# Designing a minibinder against NAD(P)H-dependent oxidoreductase subunit E

The target is NAD(P)H-dependent oxidoreductase subunit E from Bacillota.

Target sequence: MLTVEICMGTSCHLMGAQELMDVLEALPDDQRQQIEIKGITCFKKCGKGPNIRINGEMLDNATPDRLREILLTILQ

Starting binder: SSYRDYLKKYKKYYLNFTPKEIKEMAYDLIEENDLELEPDQQKLLEELDKIVEKVEEEGEEEASEEDKEKLIDILFRIFDIYAEKRGMR

Predicted complex (target, then binder):
């Protein structure tokens, strides 16, 4: 089970969080079942892109393409 | 999709937040965007505060699903005010 924590806050991350959530929810069912999505709030770390953690590890400069690549590596 | 549709589509992920966290998100939206609420819109914050106080008086870490949905609905209504003042369509 892969835990993905994604910022649902309102600051500069809203546009990025939307696109990242769309990537996660567009996964095929067998892959989507391997993921637990947990919403979090940013703690004063806005300004460098959306805050997202994969199994507790922060993903710097998270983009939809970068998230897709990481998921392909981790999920079967 | 519109900002409003995004929030409705992913409302279920807001249910993981505590009432306190939802309150903080609403106030952060107002403060970070210098959002000015009209007096009748201020009642949304008063209702939000009352629900949070009720949950704290009940001693529960998690609100009932009904109370959580009310809090999230208020949060979304504040998002709508933000979107309208920004001229989003």
């Amino acid at each position: 089970m892969l835990t993905v924590e994604i910022c649902m806050g309102t600051s500069c991350h809203l546009m990025g969080a939307q696109e990242l959530m769309d990537v996660l929810e567009a996964l095929p069912d067998d892959q989507r079942q391997q993921i637990e999505i947990k919403g979090i709030t940013c703690f004063k770390k806005c300004g460098k892109g959306p805050n997202i953690r994969i199994n507790g590890e922060m993903l710097d400069n998270a983009t939809p393409d970068r998230l897709r690549e990481i998921l392909l590596t981790i999920l079967q | 999709s519109s900002y409003r549709d995004y929030l409705k589509k992913y409302k279920k992920y807001y249910l993981n937040f505590t009432p306190k966290e939802i309150k903080e998100m609403a106030y952060d939206l107002i403060e970070e965007n210098d959002l000015e609420l009209e007096p009748d819109q201020q009642k949304l914050l008063e209702e939000l505060d009352k629900i949070v106080e009720k949950v704290e008086e009940e001693g529960e870490e998690e609100a009932s699903e009904e109370d959580k949905e009310k809090l999230i609905d208020i949060l979304f209504r504040i998002f709508d005010i933000y979107a309208e003042k920004r001229g989003m369509r």

Every structure and binding change here comes from a computational model assessing predicted interfaces, not from measurement.

## The binder's first helix

Does changing the binder's tyrosine 10 to arginine and asparagine 16 to arginine make it stick better? No, predicted binding is far worse than for the starting design, our reference. Tyr10 lies against the target's Met21 and Glu25 and hydrogen-bonds to its Asp22, while Asn16 has no steady contact. Arginine might seem suited to those acids, but the variant finds no reliable binding position.

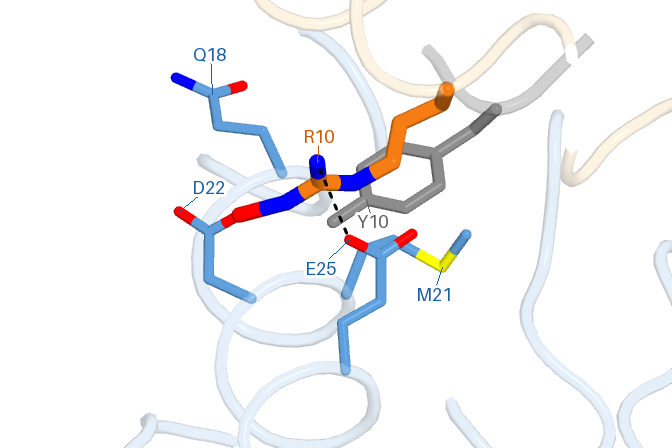
Tyrosine 10 to arginine near the target's Met21, Asp22 and Glu25, with the old side chain gray, the new one orange and target residues blue. The close-ups each come from a single predicted structure, whose polar contacts are dashed; the text follows the consensus of the predictions, so the two can differ.

Do tyrosine 3 to methionine and tyrosine 10 to lysine cost us anything? Yes, a great deal of predicted binding, and again no convincing complex forms. Tyr3 only grazes the target's Leu14, so suspicion falls on position 10, where positive charge seems a poor substitute for a ring.

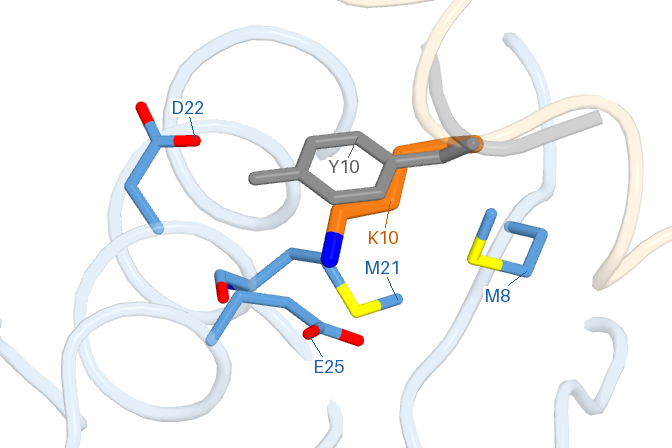
Tyrosine 10 to lysine, laid onto the reference pose, near the target's Met21, Asp22 and Glu25.

## Around the target's Thr10 and Met8

What would you anticipate from serine 1 to glutamate, leucine 29 to glutamate and glutamate 32 to valine? Essentially no change in predicted binding, so the reference stays. The binder shifts: Glu29 adds a hydrogen bond to the target's Thr10, and Val32 reaches its Lys44. But Glu1 sits near the target's like-charged Asp22, and Phe17 loses the target's Met8. Gains and losses may cancel.

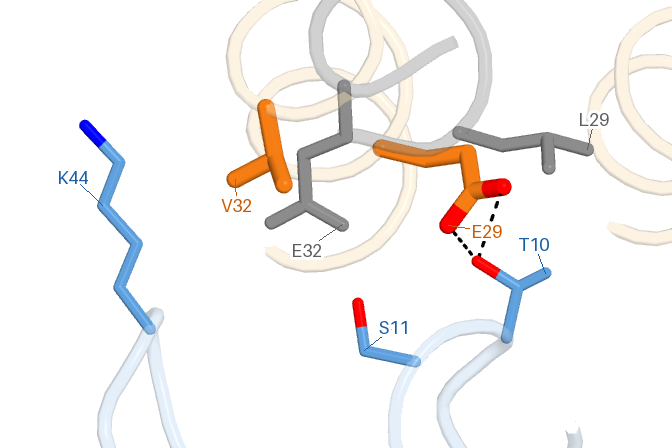
Leucine 29 to glutamate and glutamate 32 to valine beside the target's Thr10, Ser11 and Lys44.

Do tyrosine 14 to phenylalanine, leucine 29 to alanine and phenylalanine 79 to tyrosine strengthen the grip? Yes, predicted binding improves, and this becomes the reference. Position 14 still touches the target's Met8 but gives up its hydrogen bond to that residue's backbone, and Tyr79 now makes one instead. Ala29 keeps contact with the target's Thr10, perhaps leaving room for the binder's Asn33 and Tyr82, which both reach it too.

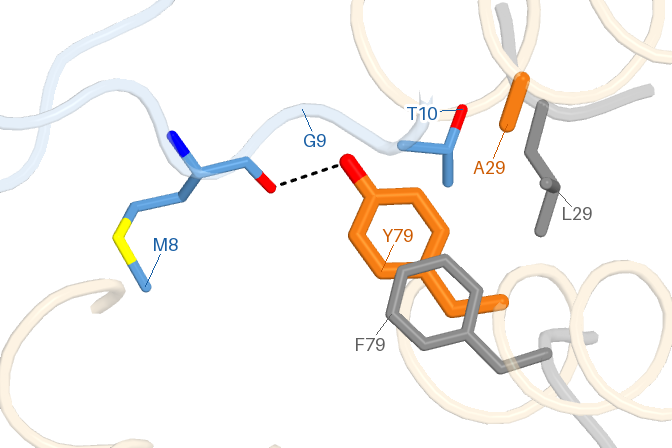
Phenylalanine 79 to tyrosine and leucine 29 to alanine by the target's Met8, Gly9 and Thr10.

Is there a price for tyrosine 13 to phenylalanine, glutamate 24 to valine and tyrosine 79 to lysine? Yes, predicted binding falls sharply, with no dependable pose. Gone are Tyr13's hydroxyl, which bonds to the target's Glu25 and Arg32, Glu24's contact with the target's Phe43, and Tyr79's ring and hydroxyl. Any of these could matter.

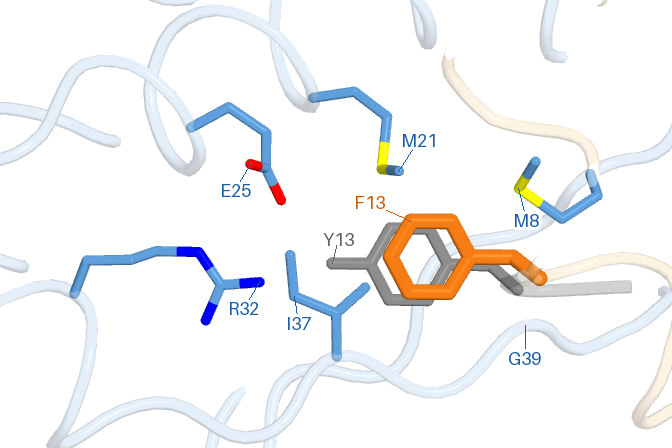
Tyrosine 13 to phenylalanine near the target's Met21, Glu25, Arg32 and Ile37.

What would you expect from tyrosine 13 to leucine and phenylalanine 14 to leucine? A decline in predicted binding. Both leucines touch the target's Met8, and Leu13 retains its Met21 and Ile37, but leucine cannot hydrogen-bond to its Glu25 and Arg32. The binder's Tyr10 also loses its bond to the target's Asp22. Greasy contact alone seems insufficient here.

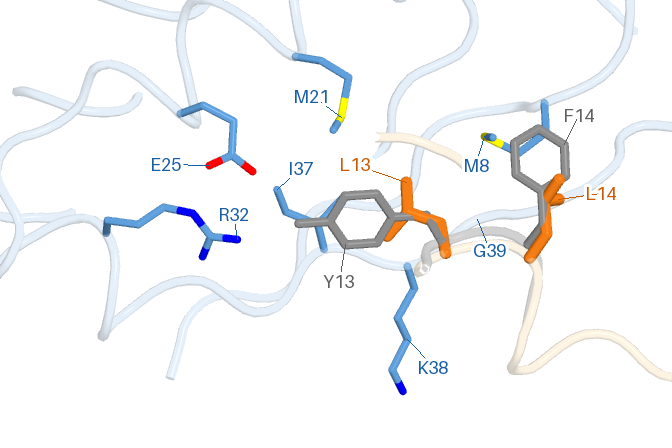
Tyrosine 13 to leucine and phenylalanine 14 to leucine among the target's Met8, Met21, Glu25, Arg32 and Ile37.

## The fourth helix and the rim

Do threonine 18 to serine and tyrosine 82 to phenylalanine help? No, predicted binding stays roughly where it was, and neither is kept. Position 18 makes no steady contact either way. Phe82 trades hydrogen bonds with the target's His13 and Thr10 backbone for contact with its Leu14, apparently an even exchange.

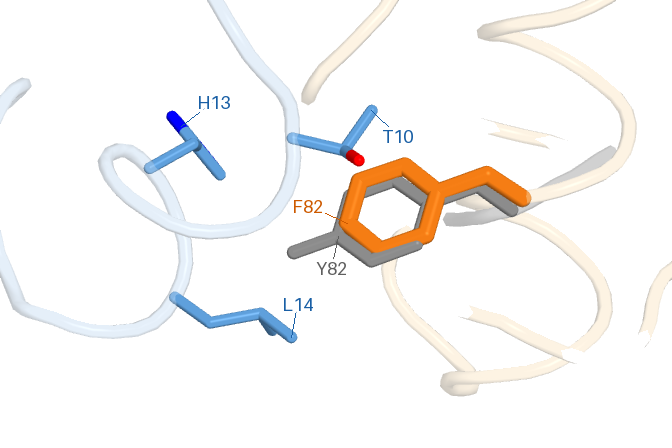
Tyrosine 82 to phenylalanine beside the target's Thr10, His13 and Leu14.

Does asparagine 16 to glutamine, together with tyrosine 82 to phenylalanine, cost any binding? No, the model predicts a large gain, making this the reference. Gln16, one carbon longer than asparagine, reaches the backbone of the target's Gly39. Phe82 rests on the target's Thr10, His13 and Leu14, and the binder's Tyr3 gains a bond to that histidine. Since Phe82 did little in the previous variant, Gln16 looks the likelier contributor, though the pair may cooperate.

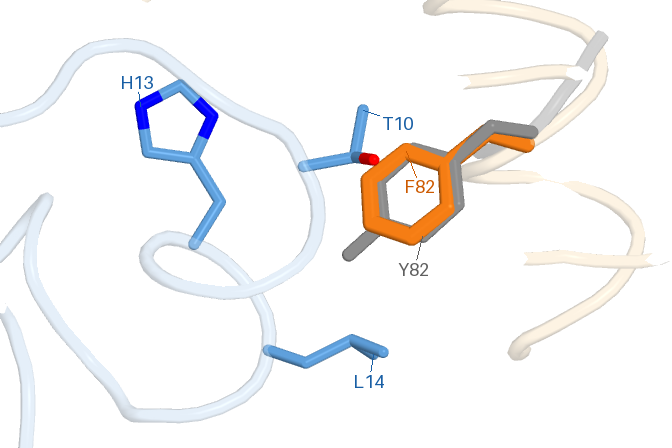
Tyrosine 82 to phenylalanine, in the variant carrying Gln16, with the target's Thr10, His13 and Leu14.

What might come of glutamate 60 to arginine, aspartate 80 to glutamate and methionine 88 to leucine? A predicted improvement, and all three enter the reference. The contacts do not explain it: positions 60 and 80 have no steady partner, and Leu88 only brushes the target's His13, which methionine pressed against.

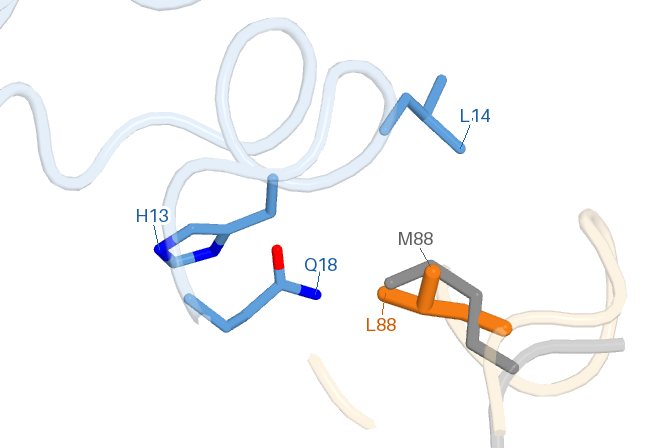
Methionine 88 to leucine near the target's His13, Leu14 and Gln18.

## Side chains facing the target's Met8, Thr10 and Met21

Would phenylalanine 14 to tyrosine, alanine 29 to serine and asparagine 33 to serine tighten binding? No, it is predicted to weaken. Tyr14 bonds to the backbone of the target's Met8 and Ser29 to its Thr10, but the shorter Ser33 loses Thr10, and the binder's Tyr6 loses its bond to the target's His13. New hydroxyls need not bring a net gain.

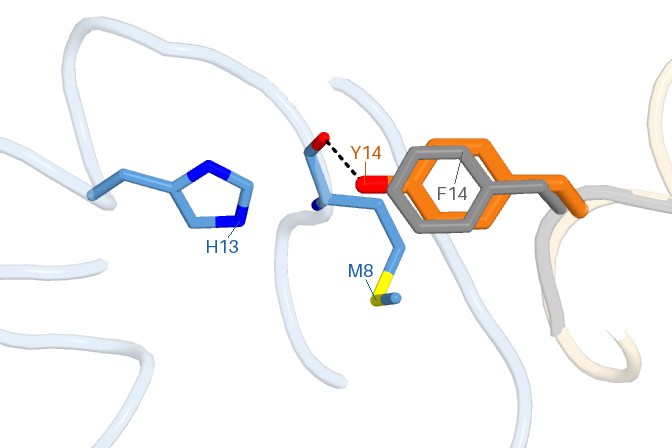
Phenylalanine 14 to tyrosine by the target's Met8 and His13.

Do we lose anything with lysine 9 to arginine, tyrosine 10 to glutamate and arginine 86 to lysine? Yes, predicted binding drops steeply, leaving no trustworthy pose. The changes at 9 and 86, near the target's Asp22 and Leu14 respectively, preserve charge. Glu10 is the likelier problem, removing the ring and putting an acid where the target has two.

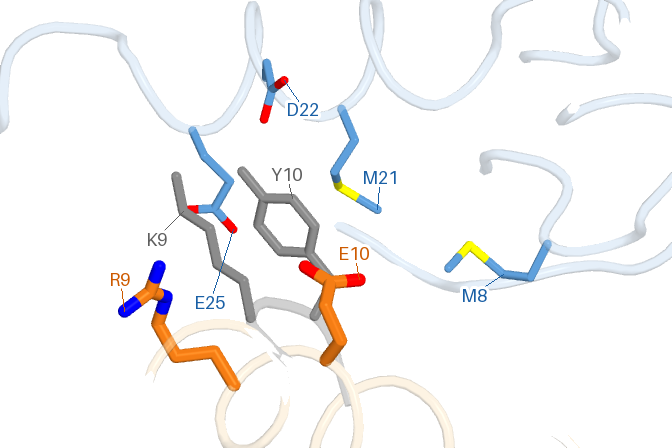
Tyrosine 10 to glutamate and lysine 9 to arginine, laid onto the reference pose, near the target's Met21, Asp22 and Glu25.

How would tyrosine 6 to glutamine, tyrosine 10 to histidine and glutamate 32 to tryptophan fare? The model predicts a large decline. Gln6 bonds to the target's Gln18 but abandons its His13 and Met21. His10 keeps the bond to the target's Asp22 yet loses its Glu25, and Trp32 swaps a bond to the target's Ser11 for contact with its Lys45. The smaller residues at 6 and 10 may cover this surface less well.

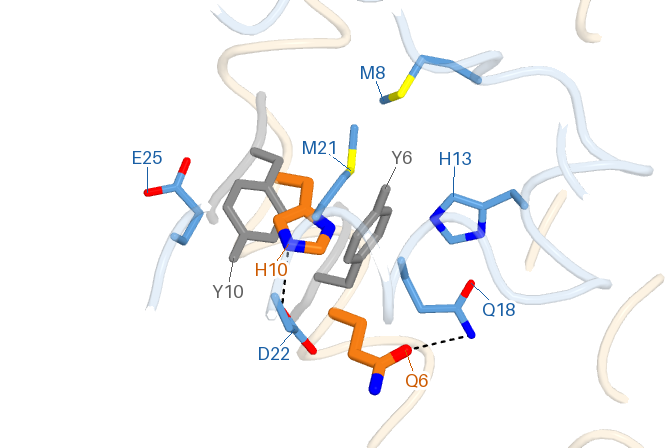
Tyrosine 10 to histidine and tyrosine 6 to glutamine near the target's His13, Gln18, Met21, Asp22 and Glu25.

Do tyrosine 6 to asparagine and alanine 29 to methionine improve the hold? No, predicted binding is much worse. Asn6 keeps only a hydrogen bond to the target's Gln18. Met29 engages the target's Thr10, but Asn33 and Tyr79 lose it, perhaps crowded out by the longer side chain.

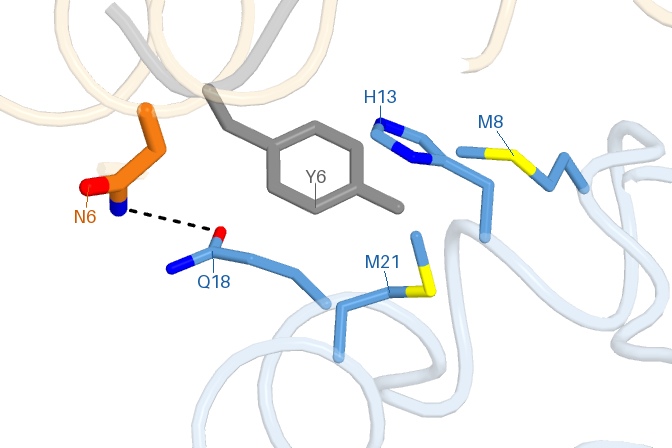
Tyrosine 6 to asparagine by the target's His13, Gln18 and Met21.

Is binding sacrificed with phenylalanine 14 to asparagine, glutamate 24 to phenylalanine and phenylalanine 82 to glycine? Yes, heavily in the prediction, and no credible complex emerges. Glu24 only skims the target's Phe43, but the two lost rings covered its Met8, Thr10, His13 and Leu14. Glycine may also destabilize the fourth helix.

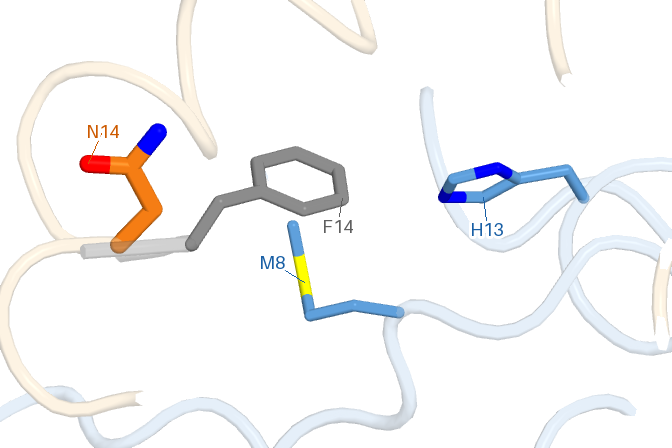
Phenylalanine 14 to asparagine, laid onto the reference pose, by the target's Met8 and His13.

## The target's Gly39 strand and the binder's second helix

What would you anticipate from phenylalanine 17 to histidine, methionine 25 to phenylalanine and leucine 88 to valine? A large predicted decline. Phe17 spans the target's Met8, Gly39, Ile40 and Thr41, whereas the more polar His17 only bonds to the Gly39 backbone. Phe25 touches more of the target than methionine did, apparently without compensating, and Val88 stays marginal. The binder's Tyr3 and Tyr6 also lose their bonds to the target's His13.

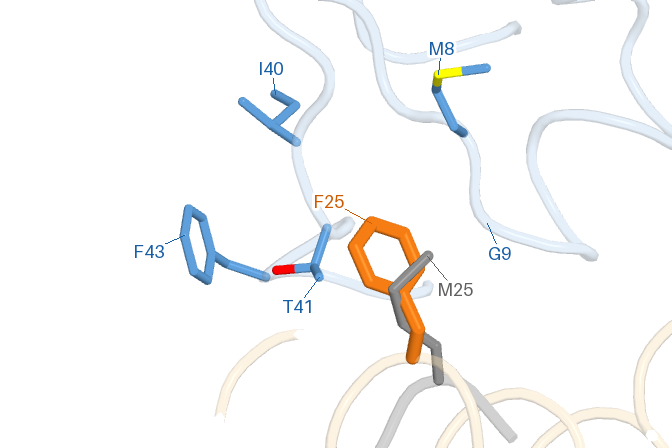
Methionine 25 to phenylalanine among the target's Met8, Gly9, Ile40 and Thr41.

Do glutamine 16 to aspartate and glutamate 21 to methionine make a better binder? No, predicted binding worsens. Met21 on the binder gains only a glancing contact with the target's Thr41. Asp16, shorter and lacking glutamine's hydrogen-bond donor, loses the target's Gly39 backbone, which supports the idea that this bond matters.

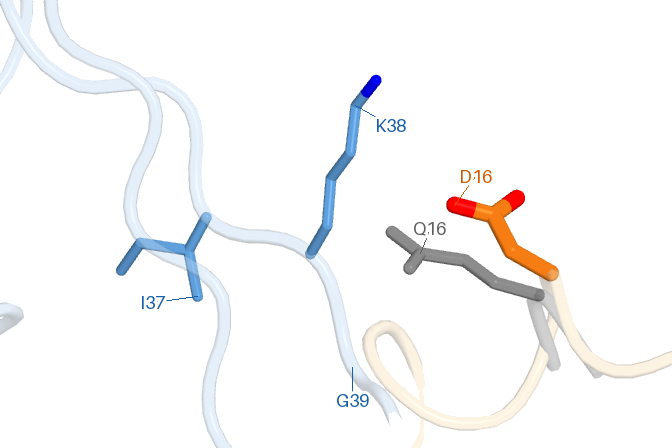
Glutamine 16 to aspartate beside the target's Ile37, Lys38 and Gly39.

Do glutamate 31 to leucine and glutamate 32 to aspartate cost anything? Yes, the predicted loss is large. Position 31 makes no steady contact, but Asp32 seems too short to keep glutamate's bond to the target's Ser11. The binder's Tyr3 and Tyr6 also let go of the target's His13, so the effect may extend across the interface.

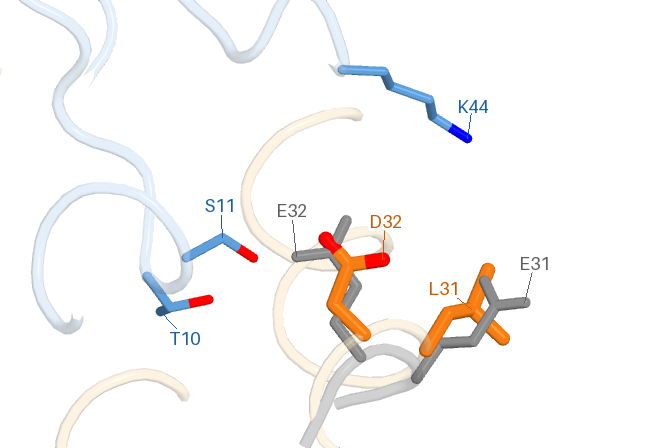
Glutamate 32 to aspartate and glutamate 31 to leucine near the target's Thr10, Ser11 and Lys44.

## What this target wants

The best design is the reference that gained Arg60, Glu80 and Leu88, having inherited Phe14, Gln16, Ala29, Tyr79 and Phe82. It has a confidently modelled interface and is predicted to bind far better than the start.

Final binder: SSYRDYLKKYKKYFLQFTPKEIKEMAYDAIEENDLELEPDQQKLLEELDKIVEKVEEEGREEASEEDKEKLIDILFRIYEIFAEKRGLR

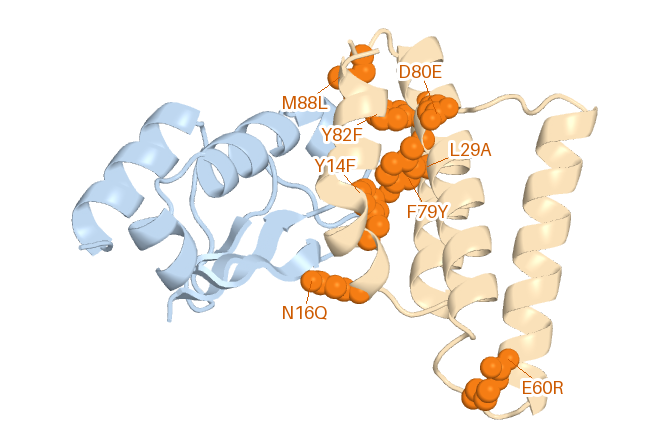
The final complex, with the target pale blue, the binder pale orange and side chains that differ from the start as orange spheres.

Changes always came in groups, so single-position lessons are inferences. The predictions favor tyrosines at binder positions 3, 6, 10 and 13, which together cover the target's His13, Gln18 and Met21 while hydrogen-bonding to its His13, Asp22, Glu25 and Arg32. They favor hydrophobic Phe14, Phe17 and Met25 around the target's Met8, and Tyr79 and Phe82 over its Thr10, with a small residue at 29.

Polar side chains appear to need reach: Gln16 to the target's Gly39 backbone, Glu32 to its Ser11 and Asn33 to its Thr10. The predictions argue against shortening these, putting either charge at position 10, or trading the interface rings for smaller or more polar residues.